# Antibody replacements at the surface of a universal stress protein

The starting design is an antibody Fv that sits across loops, strands and a helix of its target, a universal stress protein.

Target sequence: MYKQILVPVDLNEKGFADKAVELAVWHAKQSNAELHLLNVLPGIHMSMVSSYFPKDAAKKMKEDVSIQLNEFAAKFVDEEVVYKVHVSEGKPYVTILDYAERLGADLIVMPSHKRSKIDKVMLGSVASKVVENSPINVMVVKPQG

Starting design: VH: EVKLVESEGGLVQPGSSMKFSCTASGFTFSKYGMAWVRQVPGKGLEWVANINKNGNKIDYLDSLKSRFIISRDNAKNILYLQMSSLKSEDTATYYCARLNDKQEPYYWGQGTTLTVSS VL: DIVMTQSQKFMSTSVGDRVSVTCKASQNIDSYLAWYQQKPGQSPKALIYSASSRASGVPDRFTGSGSGTDFTLTINNVQSEDLAYFCQQSFVPPYTFGGGTKLEIK

Co-folded model of the target and the binder:
């Protein structure tokens, strides 16, 4: 059914995969799809501000997060699933849509909200903007009670 | 030591079919994705197809997918390429390759030559 | 499809020289780029993966650099056995190759 599945991943929750990641892996297995794990670093978007930071510092941070994302994938993605990891800096919803387009993704799987103390099932700002602007299917995964 | 050995090539007429095999040794075959890449005489390399470790994820060059079938036998450690309705432009040296984690050919066989000539 | 362009088809050089082989992608492929070396009568061999990581057993005179759309393979201390170099993108299928750059040792 799907060929390319994109999953935004939040690495702040050490030791477990959220439900969106679990469902994305399940769909990748069922469809024999390639799975793409994307971490979006909140970063400095303006070129003038970026000139004040060493260029190698940003590169090193992406490399460190890429290692963490690969370790996450090794732990939570079934061995038979073909996957790639991606780390990018920028606005989350813009970056998610950019990767979906460049990868030719046909499904985005993401949580309904950011990790927070609020337990209500509600659509977070990133998920809302992705759903509104996506030309492809978006699976918004609600937290389990 | 990783070793990939393609089957004997040949000279065939247009419209014919041909099947290449690639026998793998020196590694656990079922743990790795595999690929076919071809090199047209006087031209560069052209990706043909990838197949994942268990054979359920396959990607082809679009122009070839109606005529070429990649498959694998993990019990025998053999990768296959079945080619049908062969054309003169399919004349090339065909390489078997073991993929790395990035789906890139990392270890290559010695190659086998197909000539399609009327 | 992502087009990989190696604008330099042939490069004249001498043993001991430093040479830069370039590869340009038609769209942003992050660092999903590999470099291969091919000697006459031999199959290609992996040199660089992930744009800048050397494959096993590759000497440090080979250095990969670049990301996004522009990539460079730098070869220091060119040897008489250096011959042809190809780039390949691994971002999305079809996993296209560049046309190749052949070194002519003078």
């Amino acid at each position: 059914m799907y060929k390319q599945i994109l999953v935004p991943v939040d690495l702040n929750e050490k030791g477990f995969a959220d439900k969106a990641v679990e469902l994305a892996v399940w769909h990748a297995k069922q469809s024999n799809a390639e799975l793409h794990l994307l971490n979006v670093l909140p970063g400095i978007h303006m070129s003038m501000v970026s000139s004040y930071f060493p260029k190698d510092a940003a590169k090193k941070m992406k490399e460190d997060v890429s290692i963490q994302l690969n370790e996450f994938a090794a732990k939570f993605v079934d061995e038979e699933v073909v996957y790639k990891v991606h780390v990018s800096e920028g606005k989350p919803y813009v970056t998610i849509l950019d990767y979906a387009e460049r990868l030719g993704a046909d499904l985005i799987v993401m949580p309904s909200h950011k990790r927070s103390k609020i337990d209500k099932v509600m659509l977070g700002s990133v998920a809302s903007k992705v759903v509104e602007n996506s030309p492809i299917n978006v699976m918004v995964v609600k937290p389990q009670g | 030591e990783v070793k990939l050995v393609e089957s004997e090539g040949g000279l065939v007429q247009p419209g014919s079919s041909m099947k290449f095999s690639c026998t793998a040794s020196g590694f656990t075959f079922s743990k790795y994705g595999m690929a076919w890449v071809r090199q047209v005489p006087g031209k560069g390399l052209e990706w043909v197809a990838n197949i994942n470790k268990n054979g359920n994820k396959i990607d082809y060059l679009d122009s070839l997918k109606s005529r070429f079938i990649i498959s694998r036998d993990n019990a025998k450690n053999i990768l296959y390429l079945q080619m049908s309705s062969l054309k003169s432009e399919d004349t090339a040296t065909y390489y078997c390759a073991r993929l790395n984690d990035k789906q890139e050919p990392y270890y290559w066989g010695q190659g086998t030559t197909l000539t399609v000539s009327s | 499809d992502i087009v990989m362009t190696q604008s330099q088809k042939f490069m004249s050089t001498s043993v001991g020289d430093r040479v830069s082989v370039t590869c340009k992608a038609s769209q942003n492929i992050d660092s999903y780029l590999a470099w291969y070396q091919q000697k006459p009568g031999q199959s290609p061999k992996a040199l660089i993966y992930s744009a800048s990581s050397r494959a096993s057993g590759v000497p440090d005179r080979f250095t990969g650099s670049g990301s996004g759309t522009d990539f460079t393979l730098t070869i220091n201390n060119v040897q008489s056995e250096d011959l042809a170099y190809f780039c390949q993108q691994s971002f999305v299928p079809p996993y296209t190759f560049g046309g190749g750059t052949k070194l002519e040792i003078k």

All structures and binding effects described here are computed rather than measured. Numbering runs sequentially along each chain, without an antibody scheme, and binder residues are marked VH or VL.

CDR-H2 meets the target's loops at Asn32, Glu79, Glu80 and Val82. CDR-L1 and CDR-L3 cover the target strand from Lys84 to His86 and the helix bearing Tyr99, Arg102 and Leu103. Each variant is built on the baseline, the best design so far, and compared with it.

## VH Asn56Lys

True or false: VH Asn56Lys weakens predicted binding? False, it strengthens it.

In CDR-H2, VH Asn56 rests against target Asn32 and hydrogen-bonds to it through both backbone and side chain. The lysine only grazes that residue, so the contacts do not explain the gain. This variant becomes the baseline.

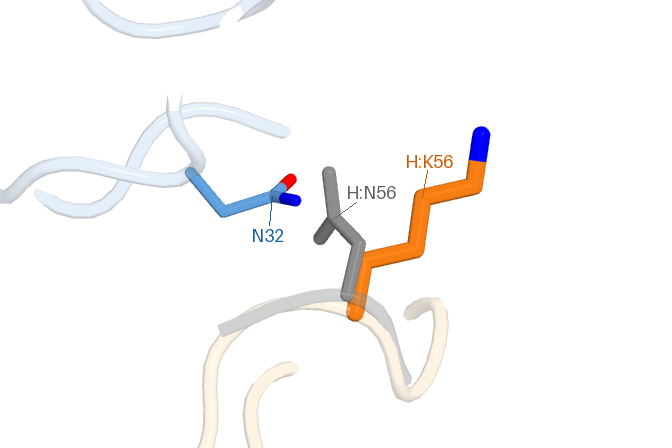
VH Asn56Lys beside target Asn32, with the old side chain gray, the new one orange and the target blue. Here and below, any dashes link polar atoms that lie close in one sampled model; the text follows the consensus of the predictions, so the two can differ.

## VL Asp30Leu, Tyr32Phe and Val92Phe

A variant with VL Asp30Leu, Tyr32Phe and Val92Phe matches the baseline in predicted binding. True or false? False; it does far worse.

VL Asp30 forms a hydrogen bond with target Tyr99 and a salt bridge with Arg102. VL Tyr32 bonds to the backbone of target Val85, and VL Val92 leans on target Leu103. The variant cannot be placed reliably. Lost polar groups or added bulk could be responsible, but their effects are not separated.

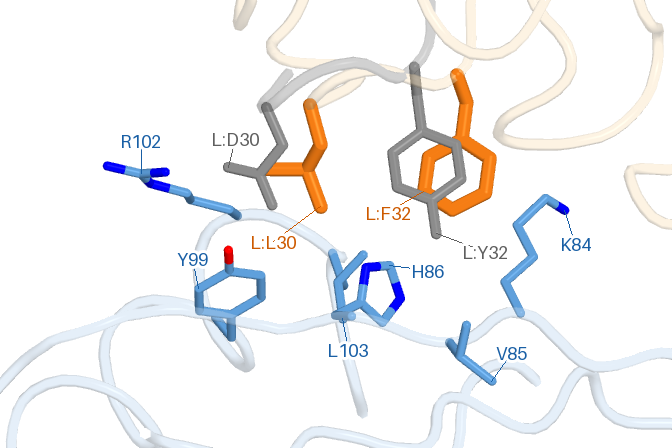
VL Asp30Leu and Tyr32Phe near target Lys84, Val85, His86, Tyr99, Arg102 and Leu103.

## VL Ser90Gln

Is there any binding benefit from VL Ser90Gln? Neither benefit nor harm is predicted.

This CDR-L3 position hydrogen-bonds to target Lys84 through its backbone both before and after, which probably explains the tolerance for a longer side chain. The baseline keeps serine.

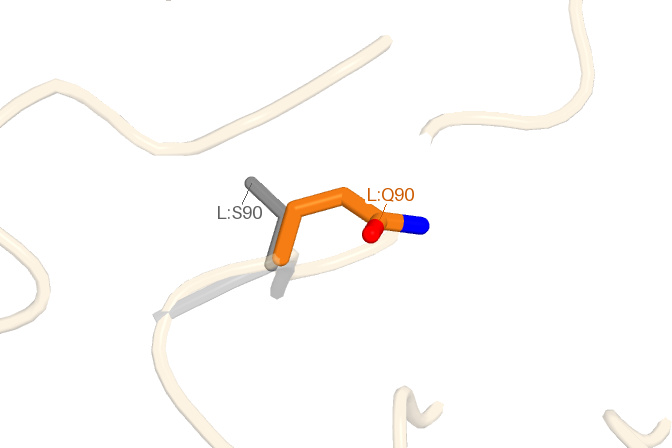
VL Ser90Gln, with no target residue near enough to draw.

## VH Lys53Tyr

Where does the VH Lys53Tyr variant land relative to the baseline? Below it in predicted binding.

In the baseline, VH Lys53 lies against target Glu79 and Glu80, forming a salt bridge with Glu79 and a hydrogen bond to its backbone. Tyrosine keeps the packing and bonds to the Glu80 backbone instead, while VH Lys57 loses its packing against target Asn32. The acidic loop seems to prefer a positive partner, and lysine stays.

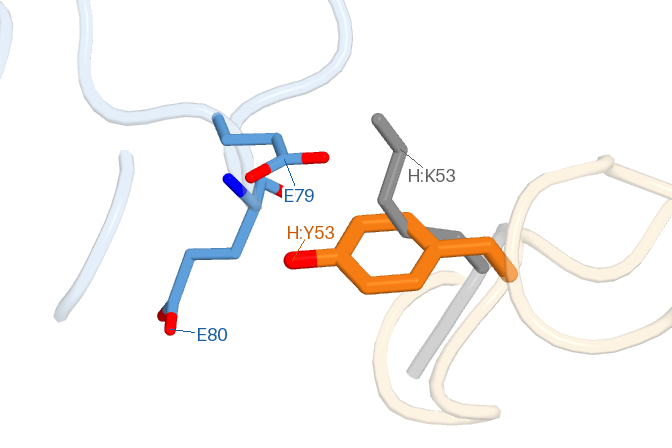
VH Lys53Tyr beside target Glu79 and Glu80.

## VL Asn28Gln, Phe91Val and Pro93Arg

True or false: VL Asn28Gln, Phe91Val and Pro93Arg together weaken predicted binding? True, by a wide margin.

VL Gln28 preserves contact with target Arg102. VL Val91 keeps a backbone bond to target Lys84 but lacks the phenyl ring's packing against Arg102 and Leu103. VL Arg93 adds hydrogen bonds and a salt bridge to target Glu34, which proline hardly reaches. The Fv shifts, and CDR-H2 loses bonds to target Glu79 and Glu80. The new contacts apparently fail to repay these losses.

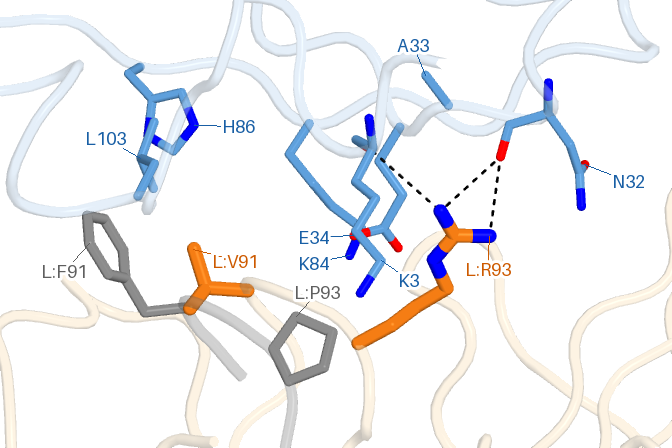
VL Phe91Val and Pro93Arg among target Lys3, Asn32, Glu34, Lys84, His86 and Leu103.

## VH Asn52Tyr and VL Tyr32Val

With VH Asn52Tyr and VL Tyr32Val, predicted binding roughly equals the baseline's. True or false? True, the two are about level.

VH Tyr52 trades a hydrogen bond to the target Glu80 backbone for packing against Val82. VL Val32 gives up the tyrosine's contacts with target Lys84 through His86, and VL Phe91 and Tyr95 lose their bonds to Lys84. The new packing may offset the losses, or they may cost little. Neither replacement is kept.

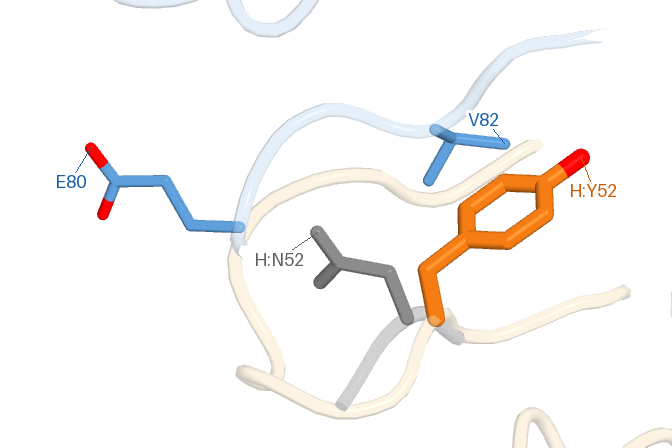
VH Asn52Tyr beside target Glu80 and Val82.

## VH Lys57Ser and VL Asp30Lys

Does binding benefit from VH Lys57Ser with VL Asp30Lys? No, the pair is a severe predicted liability.

VH Lys57 stretches along target Asn32, Ala33, Glu34 and Val82, a reach serine lacks. VL Asp30Lys puts a positive charge where the baseline pairs with target Arg102. No dependable binding arrangement emerges, and either lost packing or repulsion could be the cause.

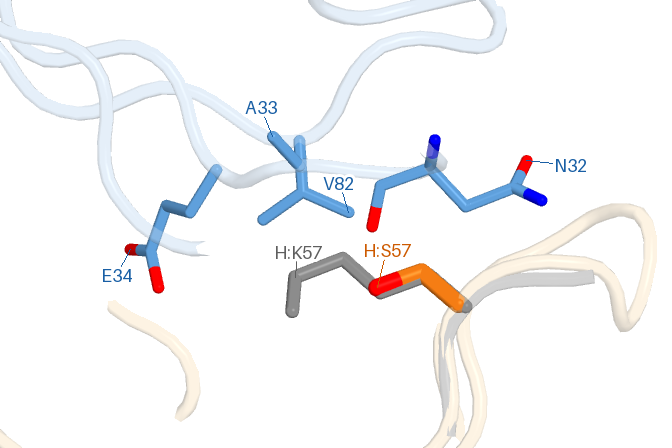
VH Lys57Ser, overlaid on the baseline pose, near target Asn32, Ala33, Glu34 and Val82.

## VH Lys56Asn, VH Asp101Ser and VL Asn28Val

Where does a variant with VH Lys56Asn, VH Asp101Ser and VL Asn28Val land? Its predicted binding falls below the baseline's.

VH Asn56 recovers its bonds to target Asn32, and VH position 101 in CDR-H3 only skims target Tyr83 either way. VL Val28 keeps the packing against target Arg102 and adds a backbone bond, while VH Lys53 loses packing against target Glu80. Undoing the earlier lysine gain plausibly explains the decline, though the other replacements may contribute.

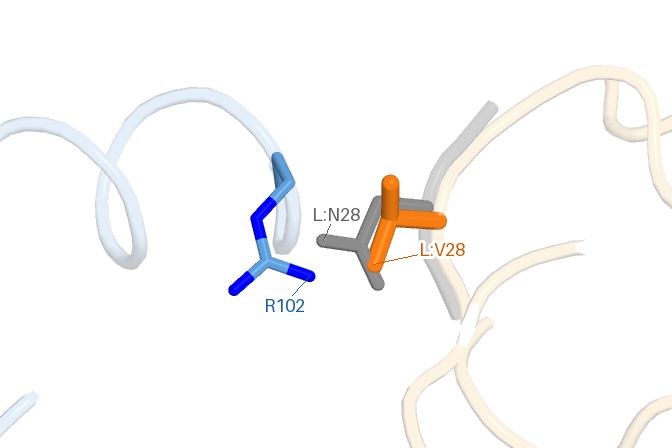
VL Asn28Val beside target Arg102.

## VL Asp30Glu and Pro93Ser

True or false: VL Asp30Glu with Pro93Ser makes a weaker predicted binder? False, it makes a stronger one.

Longer by one methylene, VL Glu30 packs against and hydrogen-bonds to target His86 as well as Tyr99, giving up the Arg102 salt bridge. VL Ser93 has no lasting contact, where proline brushes target Gln4 and Glu34. Glutamate's reach is the more visible explanation, though serine could alter loop flexibility. Both replacements enter the baseline.

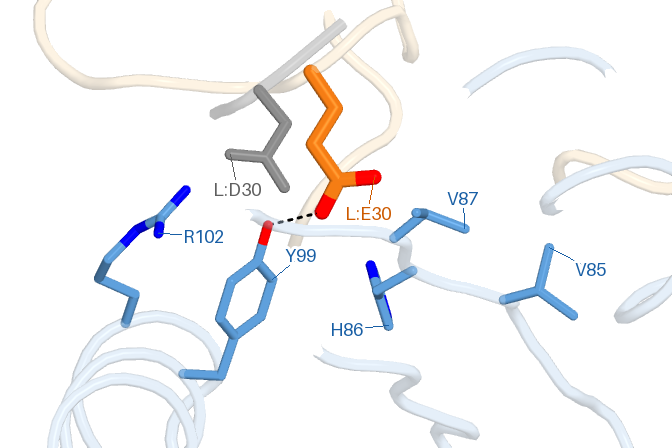
VL Asp30Glu near target His86, Tyr99 and Arg102.

## VH Lys57Trp and VL Glu30Tyr

The variant with VH Lys57Trp and VL Glu30Tyr is modelled to bind about as well as the baseline. True or false? False; it fares far worse.

Bulky aromatics replace VH Lys57, which lies against target Ala33, Glu34 and Val82, and VL Glu30, which bonds to target His86 and Tyr99. The Fv's placement becomes uncertain. Crowding or lost charge at either site could account for this.

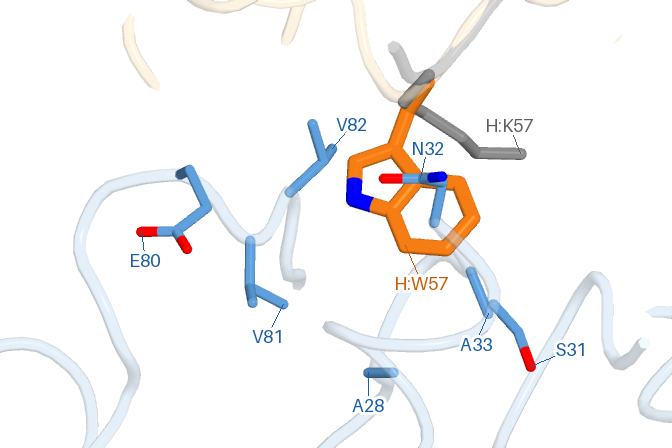
VH Lys57Trp, overlaid on the baseline pose, near target Ser31, Asn32, Ala33, Glu80 and Val82.

## VH Asn52Leu and VL Tyr95Lys

Is anything gained in binding from VH Asn52Leu and VL Tyr95Lys? Nothing; a large loss is predicted.

VH Leu52 loses asparagine's bond to the target Glu80 backbone and hardly meets the loop. VL Lys95 loses tyrosine's bond to target Lys84, whose like charge may repel it. The Fv shifts, gaining contacts at target Lys3 and Arg102 while shedding others along CDR-H2.

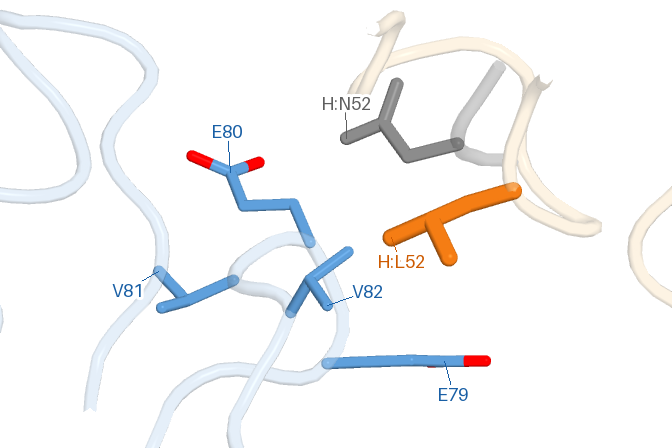
VH Asn52Leu beside target Glu79, Glu80, Val81 and Val82.

## VL Glu30Ser

Where does VL Glu30Ser stand against the baseline? Far below it in predicted binding.

Short, neutral serine replaces the carboxylate side chain that engages target His86 and Tyr99, and this alone leaves the Fv without a reliable placement. Every variant lacking an acid here shares that result, suggesting that the carboxylate anchors the interface.

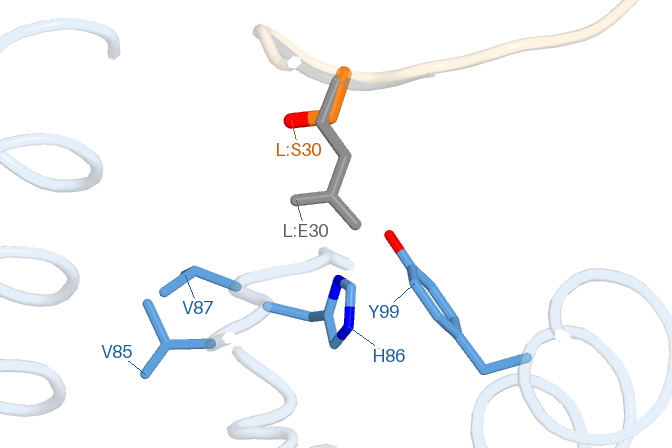
VL Glu30Ser, overlaid on the baseline pose, near target Val85, His86, Val87 and Tyr99.

## VL Tyr32Glu

True or false: VL Tyr32Glu lowers the expected affinity? True, it falls.

The tyrosine lies across target Lys84 and His86 and bonds to the Val85 backbone. Glutamate finds no stable partner, and the Fv shifts, losing some CDR-H2 contacts. The ring probably helps seat the binder, although the earlier valine-containing variant shows that its loss can be tolerated.

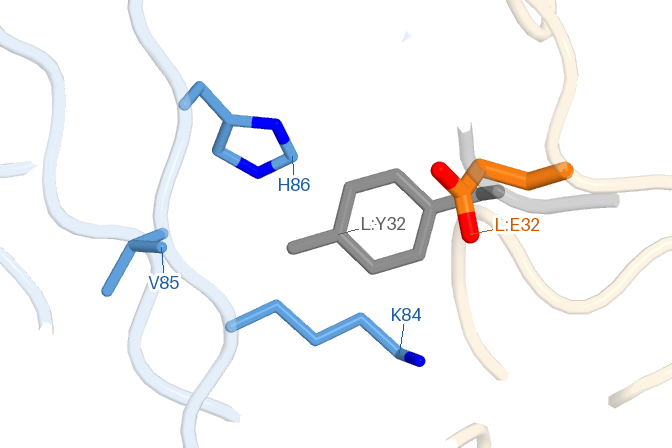
VL Tyr32Glu beside target Lys84, Val85 and His86.

## VH Asn52Thr, Asn54Lys and Ile58Thr

VH Asn52Thr, Asn54Lys and Ile58Thr leave predicted binding about unchanged. True or false? False; it improves.

VH Thr52 packs against and hydrogen-bonds to target Glu80, where asparagine bonds only to its backbone. VH Lys54 turns a marginal contact into a salt bridge with target Glu79, plus packing and a backbone bond to Glu80. VH Thr58 gains a backbone bond to target Asn32, where isoleucine has no regular partner.

Some neighbouring contacts go, but the backbones of VH Gly55 and Lys56 also engage target Glu80. CDR-H2 appears to settle around this acid, though no single replacement can take the credit. All three join the baseline.

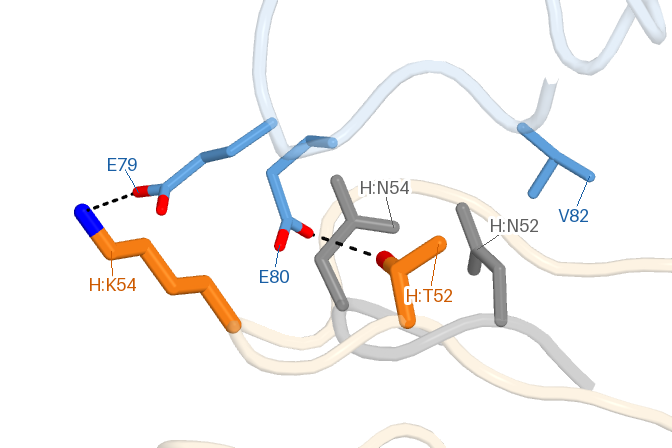
VH Asn52Thr and Asn54Lys near target Glu79, Glu80 and Val82.

## VH Lys102Asn, VL Tyr32Asp and VL Ser93Gly

Do VH Lys102Asn, VL Tyr32Asp and VL Ser93Gly bring any binding benefit? The prediction shows no real benefit and no harm.

In CDR-H3, VH Asn102 makes a backbone bond to target Lys84, which the lysine only brushes. VL Gly93 keeps a backbone bond to target Glu34 and adds one to Gln4. VL Asp32 loses tyrosine's hold on target Lys84 and Val85. Gains and losses may cancel, and the baseline stands.

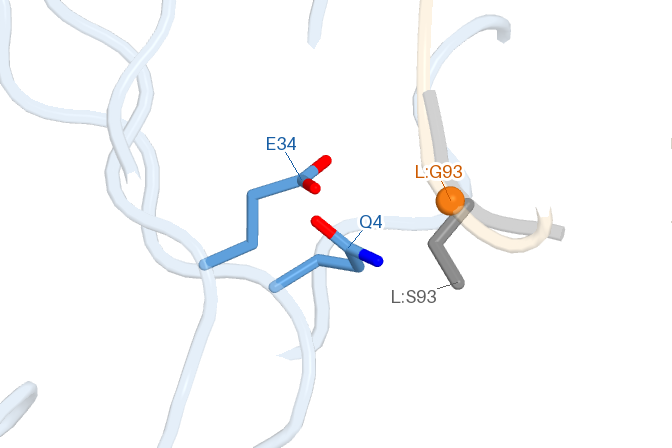
VL Ser93Gly beside target Gln4 and Glu34.

## VL Tyr95Ala

Where does VL Tyr95Ala land relative to the baseline? Far below it in computed binding.

In this baseline, VL Tyr95 rests against target Glu34 and hydrogen-bonds to it. Alanine does neither, and VH Thr52, Gly55 and Lys56 also lose contacts with target Glu80. The tyrosine may therefore support the fit of both chains.

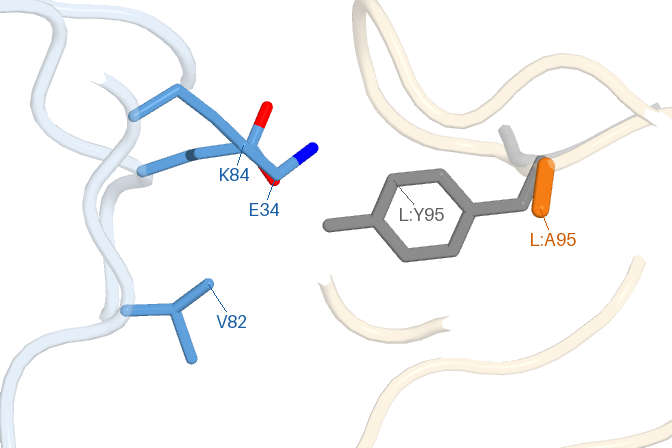
VL Tyr95Ala near target Glu34, Val82 and Lys84.

## VL Val92Thr and Ser93Asn

True or false: VL Val92Thr with Ser93Asn weakens modelled binding? True, it becomes weaker.

VL Val92 nestles among target Gln4, His36 and Leu103. Threonine hydrogen-bonds to Gln4 and the Leu103 backbone but retains packing only against Leu103. VL Asn93 preserves the backbone bond to target Glu34, while VH Lys57 moves from target Lys29 and Ser31 toward Ala33 and Val82. Nonpolar packing may suit VL position 92 better, though neither replacement is tested alone.

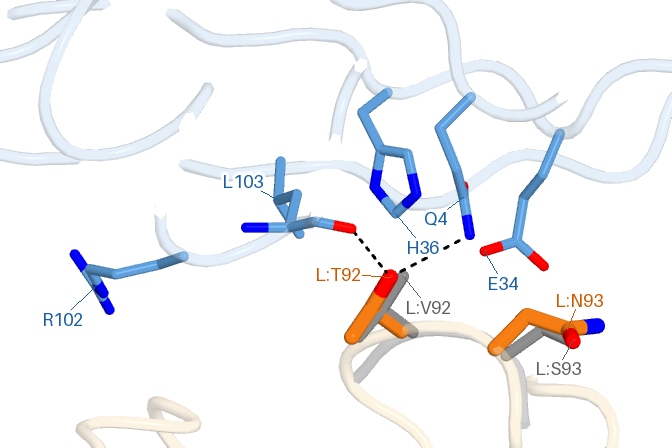
VL Val92Thr and Ser93Asn near target Gln4, Glu34, His36, Arg102 and Leu103.

## What this target wants from a binder

The best design carries VH Asn52Thr, Asn54Lys, Asn56Lys and Ile58Thr with VL Asp30Glu and Pro93Ser. It is predicted to bind far better than the start, with a confidently modelled interface.

Final design: VH: EVKLVESEGGLVQPGSSMKFSCTASGFTFSKYGMAWVRQVPGKGLEWVANITKKGKKTDYLDSLKSRFIISRDNAKNILYLQMSSLKSEDTATYYCARLNDKQEPYYWGQGTTLTVSS VL: DIVMTQSQKFMSTSVGDRVSVTCKASQNIESYLAWYQQKPGQSPKALIYSASSRASGVPDRFTGSGSGTDFTLTINNVQSEDLAYFCQQSFVSPYTFGGGTKLEIK

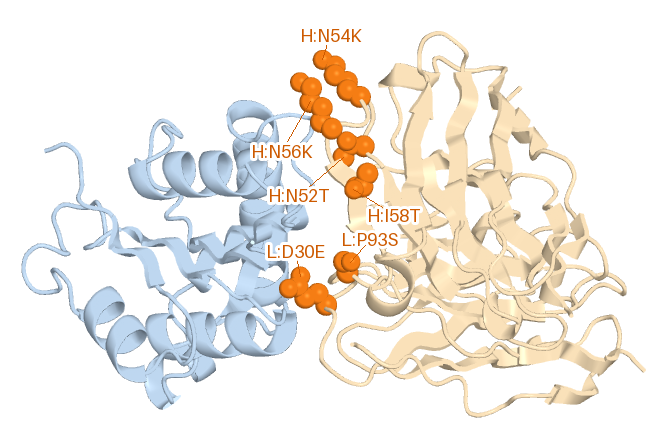
The final complex, with the target pale blue, the binder pale orange and side chains that differ from the start as orange spheres.

In VL, the predictions favor an acid at position 30, with glutamate reaching target His86 and Tyr99, and tyrosine at position 95 against target Glu34. Single replacements support both. VL Tyr32 seems useful but is dispensable in some combinations. Nonpolar VL Phe91 and Val92 appear to suit the patch around target Leu103, though that evidence comes only from combined replacements.

In VH, the predictions favor a lysine-rich CDR-H2 facing target Glu79 and Glu80, with backbone groups available for hydrogen bonding. VH Lys53 and Lys56 each have individual support, whereas VH Thr52, Lys54 and Thr58 are favored as a set. VH Lys57 is sensible to keep, but it changes only alongside loss of the VL acid, so its own worth is unknown.

The predictions argue against removing that acid, shrinking VL Tyr95 to alanine, or trading the charge of VH Lys53 for tyrosine. They also caution against judging a replacement by its new hydrogen bonds alone, since local gains can accompany losses elsewhere in the interface.